# Shaping a minibinder against a DUF3037 protein

The target is a DUF3037 domain-containing protein from Eubacteriales, possibly just one domain of it: MYHIEYAALNYYHSPISDECLCIGVLFHNVTTGQRDFKYISNFQRFQAFDDEADVDFVKLYLRGIKEEIENSAFDKEFDLASYIRVYANEFRFSSVRTLSVNETENYVEDLSKIYLKYDLADYSGAI

The starting design is a 65-residue minibinder: NFFYDFLIFFFRFDDKMSSGFRSQFRIFLHVLEEIAKSKMSDERKKKIAKKLMKHFEDVLKRDKQ

Folding the sequences together gives this model.
């Protein structure tokens, strides 16, 4: 049985807007210590959501988050709630949510399809 | 060179930085490396690097609170 913590990464086009678009999900398997970060690969909805955003910058930043989360050694045991507190302005995490899953479940794929649905690489090939 | 400026900035604040802030600094270093390797024009690279530095400064302000 795996105990999973996760939080959605939301993009805000304004400091005072309540409107956001989910662009990624950060996962921490508390049982194994494994960390994953999954983010959108199709930016069409993102560009429609904020046509003034620098998409190249956002792509590079999201890739940087993934590299950091999945490959960096942390000085002490990773704490998801503490980690996400430093994110501010246009990039903000949701509160931490928890889930218990069987060790055979692909919780990263399953939750990413829920949170990022239309913006993943395996969605619609028409464009 | 923006990469050198980020290194100097990081060393000035290392003793006072939270773990989350250090992680943000490493993310910014990853982005700078990708920009340097990219096929973007020099002008475009400078524009993105300036956005990155502005974003990092805003993160620093939050960490000092």
């Amino acid at each position: 049985m795996y105990h999973i913590e996760y939080a959605a990464l939301n993009y805000y086009h304004s400091p005072i807007s309540d409107e956001c678009l989910c662009i990624g999900v950060l996962f921490h398997n508390v049982t194994t210590g494994q960390r994953d970060f999954k983010y959108i690969s199709n930016f069409q909805r993102f560009q429609a959501f904020d046509d003034e955003a620098d998409v190249d910058f956002v792509k590079l930043y999201l890739r940087g988050i993934k590299e950091e989360i999945e490959n960096s050694a942390f000085d002490k045991e990773f704490d998801l709630a503490s980690y996400i507190r430093v994110y501010a302005n246009e990039f903000r995490f949701s509160s931490v949510r928890t889930l218990s899953v069987n060790e055979t479940e692909n919780y990263v794929e399953d939750l990413s399809k829920i949170y990022l649905k239309y913006d993943l690489a395996d969605y619609s090939g028409a464009i | 060179n923006f990469f050198y400026d980020f290194l100097i900035f990081f060393f000035r604040f290392d003793d006072k930085m939270s773990s989350g802030f250090r992680s943000q600094f490493r993310i910014f270093l990853h982005v700078l490396e990708e920009i340097a390797k990219s096929k973007m024009s020099d002008e475009r690279k400078k524009k993105i690097a300036k956005k990155l530095m502005k974003h990092f400064e805003d993160v620093l302000k939050r960490d000092k609170q």

The target's site is largely helical, with a hydrophobic stretch (Phe57, Leu60, Tyr61, Ile65) flanked by acidic residues (Asp54, Asp56, Glu67, Glu68) and bordered by residues 83 to 91. The binder meets it mainly with its second and third helices.

Nothing here comes from experiment: all structures and binding effects are computed. Each design is built on, and compared with, the best one so far, called the template.

## 1. What does R26Q+R44L do?

The pair is predicted to weaken binding greatly. In the template, binder Arg26 forms a salt bridge with target Glu68, and binder Arg44 does the same with target Asp54 and Asp56. The new complex cannot be modelled reliably, but removing positive charge opposite acidic residues is a likely cause.

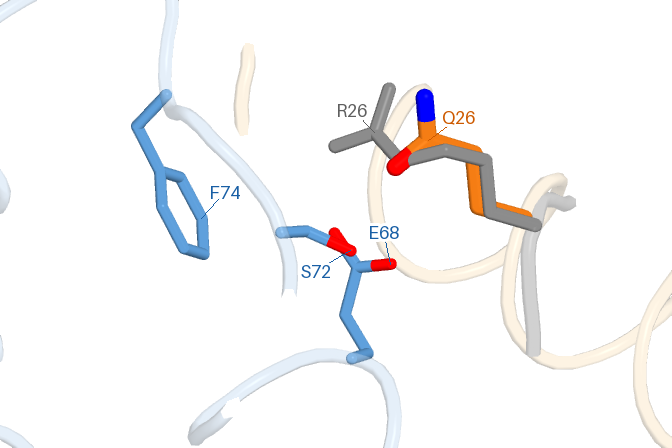
R26Q near target Glu68, Ser72 and Phe74, with the old side chain in gray, the new one in orange and target residues in blue. Only one of the repeated predictions is pictured each time, with dashes for its possible hydrogen bonds; the text counts only contacts that most of the models share.

## 2. How does R44S+K51M fare?

This combination is computed to be unfavorable. Binder Ser44 makes no lasting contact in place of the arginine's salt bridges, and Met51 rests against target Phe57, whereas the lysine lay against Asp54. The new hydrophobic contact apparently does not make up for the lost charges.

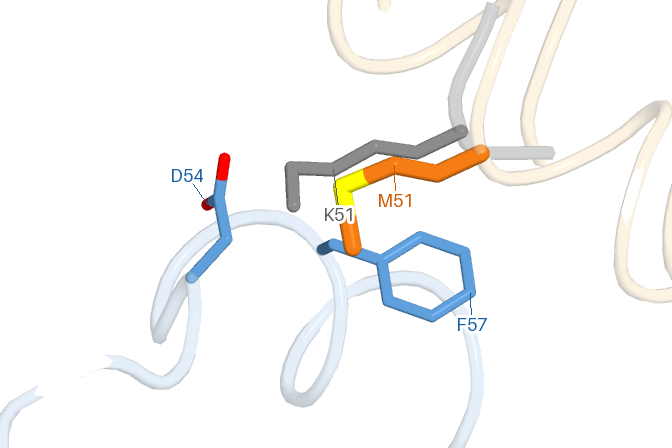
K51M with target Asp54 and Phe57.

## 3. What happens with S23A+I27F?

Predicted binding weakens sharply, and the binder's placement becomes uncertain. Its Ser23 had hydrogen-bonded to target Glu68 and Tyr83, while Ile27 fitted against target Tyr61, Gly64, Ile65 and Glu68. Alanine lacks the hydroxyl and phenylalanine may be too bulky, so either could be responsible.

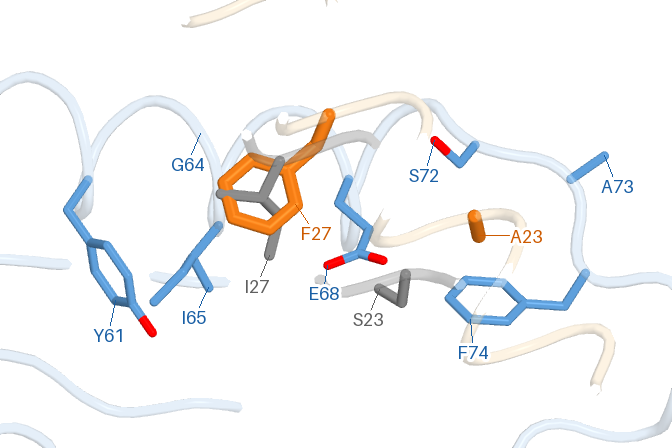
S23A+I27F with target Tyr61, Gly64, Ile65, Glu68 and Ser72 to Phe74.

## 4. What about S23G alone?

The replacement is predicted to weaken binding. Binder Gly23 only grazes target Glu68, and the serine's hydrogen bonds to Glu68 and Tyr83 disappear. Their loss, perhaps along with glycine's poor helix propensity, seems to outweigh a new contact between binder Val59 and target Val86.

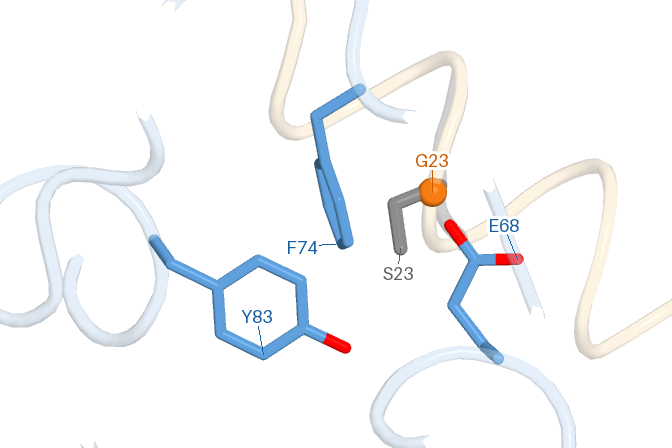
S23G with target Glu68, Phe74 and Tyr83.

## 5. How does Q24T+H55L compare?

Predicted binding is about the same, so the template stays. Binder Thr24 loses the glutamine's hydrogen bonds to target Tyr61 and Tyr87 and just brushes Val86. Binder Leu55 keeps the histidine's contacts with target Phe57, Tyr61 and Phe91, without its hydrogen bond to Tyr61. These polar interactions appear dispensable here.

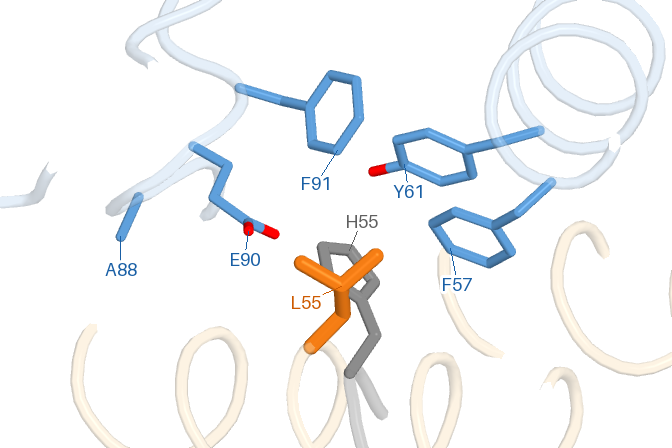
H55L with target Phe57, Tyr61, Ala88, Glu90 and Phe91.

## 6. What is the effect of I27V?

It is computed to be roughly neutral and is not kept. Although a methyl group shorter, valine still reaches target Tyr61, Gly64, Ile65 and Glu68. Small shifts elsewhere may cancel out: binder His30 gains contact with target Glu68, for instance, while binder Ser23 loses its hydrogen bond to target Tyr83.

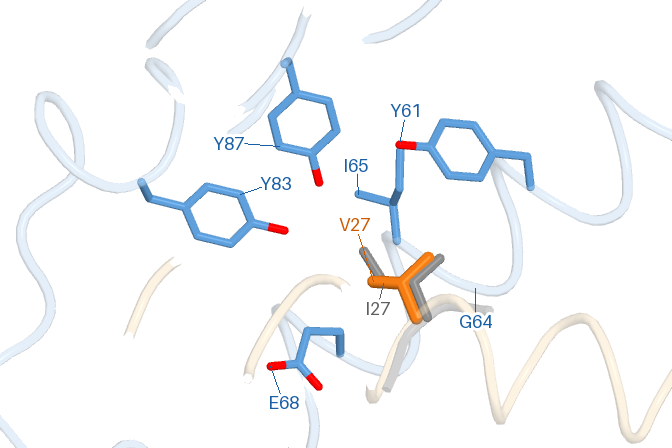
I27V with target Tyr61, Gly64, Ile65, Glu68, Tyr83 and Tyr87.

## 7. Where does G20R+R26K+R62V lead?

Together these are computed to be strongly unfavorable, leaving no dependable model of the complex. Binder Gly20 lay close to target Val86, where arginine might crowd. Lysine keeps the charge of binder Arg26 with less reach, and valine cannot reproduce binder Arg62's hydrogen bond to the backbone of target Arg85. Their separate effects are unknown.

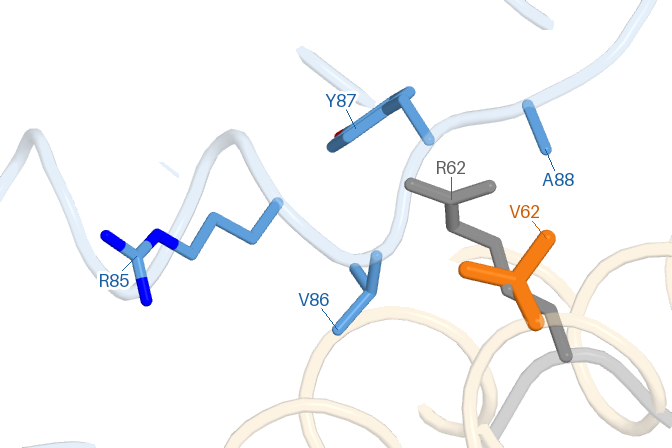
R62V with target Arg85, Val86, Tyr87 and Ala88.

## 8. What comes of Q24W+R44G?

A large loss of binding is predicted, with no clear binding arrangement. Tryptophan puts a large ring system where binder Gln24 met target Tyr61, Val86 and Tyr87. Glycine removes the side chain that paired with target Asp54 and Asp56. Both are plausible liabilities.

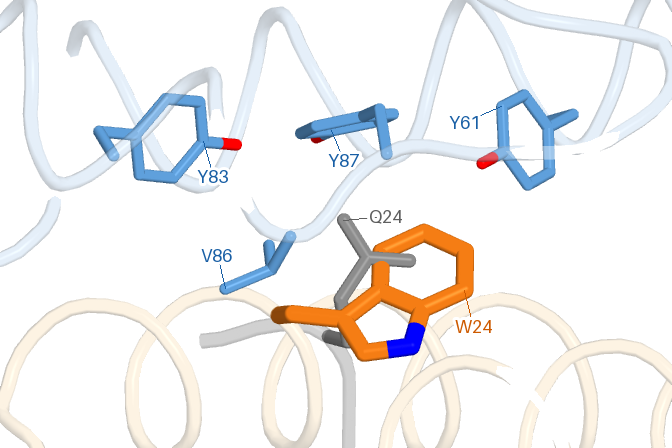
Q24W with target Tyr61, Tyr83, Val86 and Tyr87.

## 9. How does S23G+V31A turn out?

This design is predicted to bind much more weakly, and its position on the target is unresolved. It gives up binder Ser23's hydrogen bonds and shortens binder Val31, which touched target Leu60. The drop exceeds that for S23G alone, suggesting that trimming both positions leaves this helix too little grip.

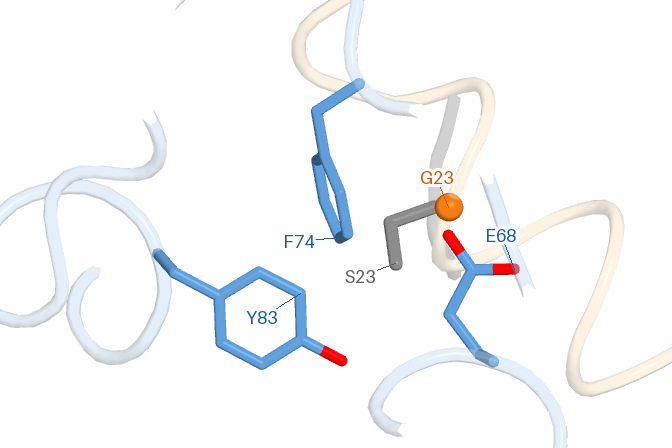
S23G with target Glu68, Phe74 and Tyr83.

## 10. What does Q24F do by itself?

It is computed to be highly unfavorable. With no trustworthy model, the reason can only be inferred. Threonine was tolerated in design 5 without glutamine's hydrogen bonds, so the likelier problem is fitting a rigid ring among target Tyr61, Val86 and Tyr87.

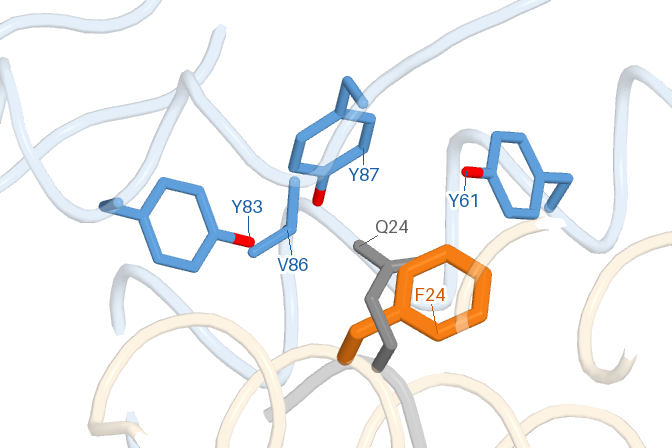
Q24F with target Tyr61, Tyr83, Val86 and Tyr87.

## 11. What follows from R44E?

Reversing this charge is predicted to weaken binding severely, and the binder no longer docks convincingly. Glutamate would face target Asp54 and Asp56, presumably turning the arginine's attraction into repulsion. This fits the losses in the designs carrying leucine, serine or glycine here.

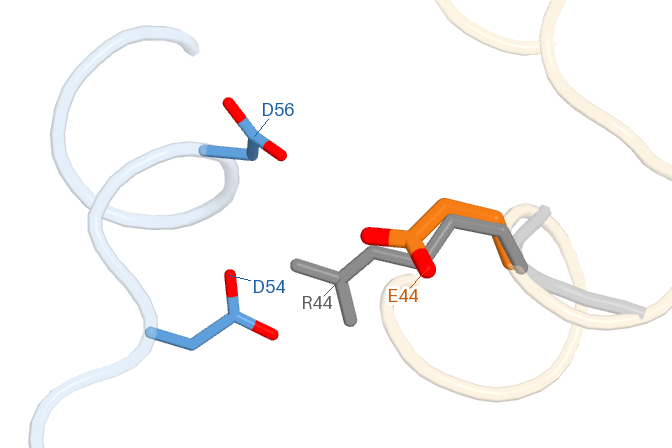
R44E with target Asp54 and Asp56.

## 12. How does M40N fare?

The computed effect is unfavorable. Met40, in a binder loop, lay against target Asp56, but asparagine holds no contact and the binder shifts. Its Arg44 loses the salt bridges to the target's aspartates, and its Asp5 comes near the like-charged target Glu90. Methionine may help keep this end of the interface aligned.

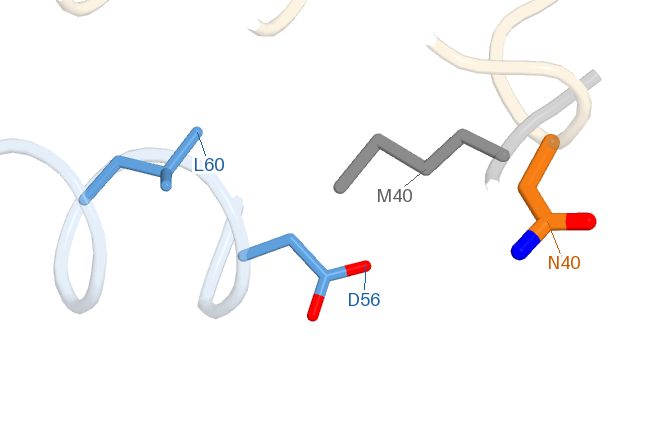
M40N with target Asp56 and Leu60.

## 13. What happens with Q24L?

Leucine is predicted to strengthen binding, and this design becomes the template. Binder Leu24 sits against target Val86, giving up the glutamine's hydrogen bonds to Tyr61 and Tyr87. Elsewhere, binder Val31 reaches target Phe57 and binder Lys51 pairs with target Glu90, while a few other contacts lapse. Leucine probably suits this hydrophobic spot by offering more nonpolar surface than threonine without an aromatic ring's bulk.

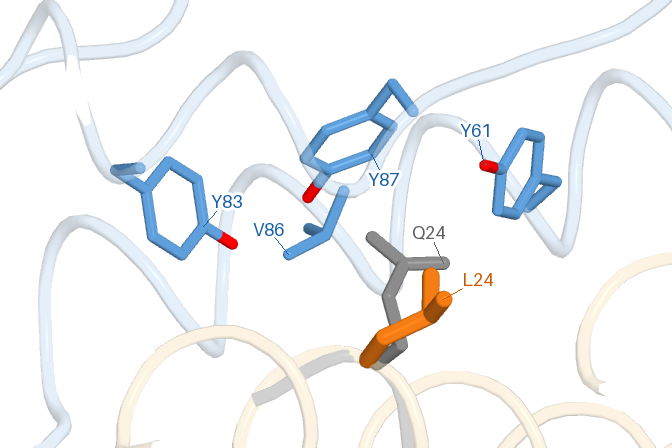
Q24L with target Tyr61, Tyr83, Val86 and Tyr87.

## 14. What does I27V+E34N+I35L do?

The trio is computed to be favorable and is carried into the template. Binder Val27 retains the isoleucine's contacts. Asn34 trades the glutamate's contact with target Leu60 and salt bridge to Arg63 for hydrogen bonds to Arg63 and Glu67. Leu35 settles against target Leu60, which isoleucine had only skimmed, and binder His30 gains contact with target Glu67 and Glu68.

I27V alone was neutral on the earlier template, which hints at a role for the other replacements without isolating either.

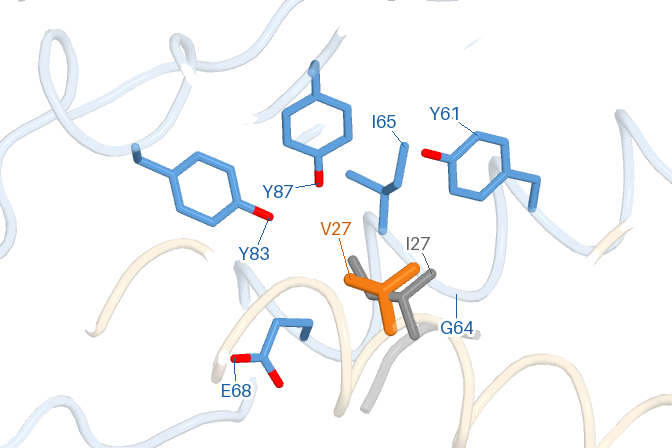
I27V with target Tyr61, Gly64, Ile65, Glu68, Tyr83 and Tyr87.

## 15. What is the effect of V31A+H55Y?

This pair is predicted to strengthen binding, giving a new template. Binder Ala31 keeps the valine's contact with target Leu60 but not Tyr61. Binder His55 had touched target Tyr61 and Phe91 and hydrogen-bonded to Tyr61. Tyrosine instead spans Phe57, Tyr61, Asn89, Glu90 and Phe91, and hydrogen-bonds to the backbone of Ala88, Glu90 and Phe91.

A ring tipped with a hydroxyl seems well matched to an aromatic patch edged by accessible backbone, though the gain belongs to the pair. V31A was also part of the large loss in design 9, so its companions evidently matter.

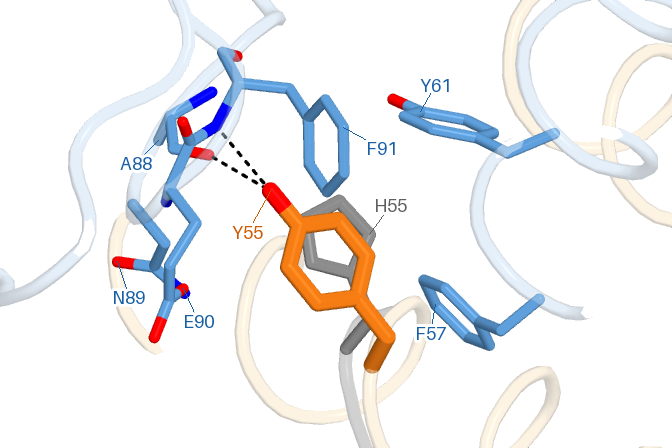
H55Y with target Phe57, Tyr61 and Ala88 to Phe91.

## 16. How does L24Q compare?

Restoring glutamine is predicted to weaken binding, so leucine stays. Gln24 keeps the leucine's contacts with target Val86 and Tyr87 and adds hydrogen bonds to Tyr61 and Tyr87. However, binder His30 loses its hydrogen bond to target Glu68, and binder Tyr55 its hold on target Glu90. Local hydrogen bonds may come at the expense of the wider fit.

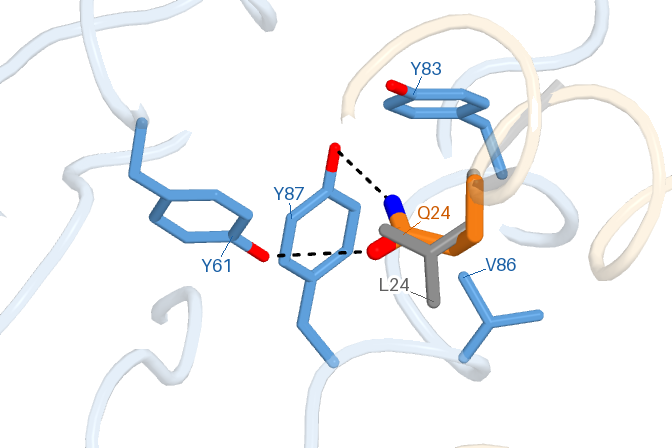
L24Q with target Tyr61, Tyr83, Val86 and Tyr87.

## 17. What about F28L?

Computed binding hardly changes, and the template is retained. Binder Phe28 touched target Tyr61, whereas leucine has no consistent target partner. Binder Phe56 and a hydrogen bond from binder Tyr55 now engage Tyr61, perhaps compensating, although Tyr55 loses its bonds to the backbone of target Glu90 and Phe91.

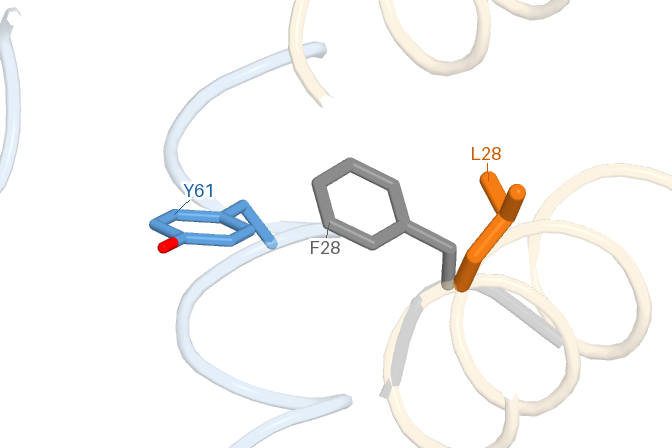
F28L with target Tyr61.

## 18. How does S23G+L29V+H30K turn out?

The combination is computed to be about neutral and is not adopted. Binder Gly23 loses the serine's hydrogen bond to target Glu68 and its contact with Tyr83, and position 29 stays off the interface. Binder Lys30 forms a salt bridge with Glu68 where histidine had a hydrogen bond. That may offset the missing serine, or this template may simply depend on it less than the starting design did.

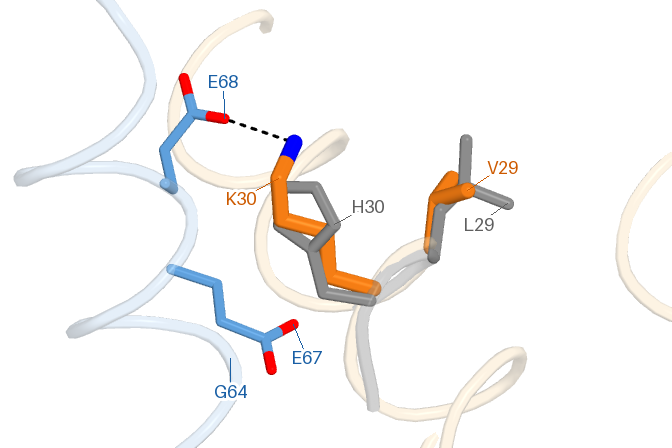
L29V+H30K with target Gly64, Glu67 and Glu68.

## 19. What does I48V do?

No appreciable change in binding is predicted, and the template stands. Isoleucine and valine alike make only glancing contact with target Asp54, Asp56, Phe57 and Leu60, so the missing methyl group probably contributed little.

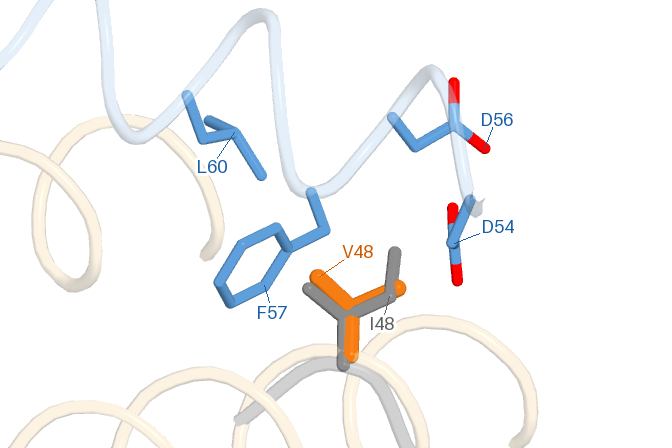
I48V with target Asp54, Asp56, Phe57 and Leu60.

## The resulting binder

The best overall is design 15, carrying Q24L+I27V+V31A+E34N+I35L+H55Y. Its interface is modelled with confidence, and it is predicted to bind far more strongly than the starting design.

Its sequence is: NFFYDFLIFFFRFDDKMSSGFRSLFRVFLHALENLAKSKMSDERKKKIAKKLMKYFEDVLKRDKQ

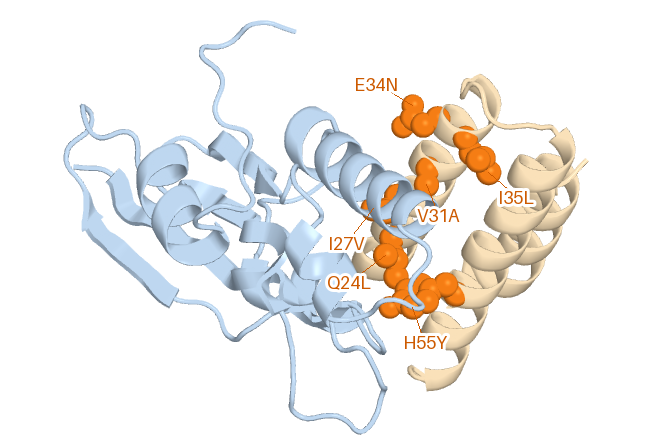
The whole final complex, with the target in pale blue, the binder in pale orange and side chains that differ from the start as orange spheres.

## What this target wants from a binder

The predictions favor a closely fitting hydrophobic center. On the binder, that means leucine at 24 against target Val86 and Tyr87, and valine or isoleucine at 27 over target Tyr61, Gly64 and Ile65. Binder Ala31 and Leu35 cover target Leu60, and binder Tyr55 joins the target's aromatic patch to its backbone around Ala88 to Phe91, though these three were only tested in combinations.

Around that center, the models favor positive charges and hydrogen-bond donors facing the target's acidic residues. Binder Arg44 pairs with target Asp54 and Asp56, apparently helped by binder Met40. Binder Ser23, Arg26 and His30 gather around target Glu68, and binder Asn34 bonds to target Arg63 and Glu67. Positions 28 and 48 tolerate the smaller hydrophobic residues tried.

The predictions argue against aromatic rings or a return to glutamine at binder position 24, asparagine at 40, and glycine at 23 on its own in the starting design. They also disfavor giving up Arg44, especially for an acidic side chain.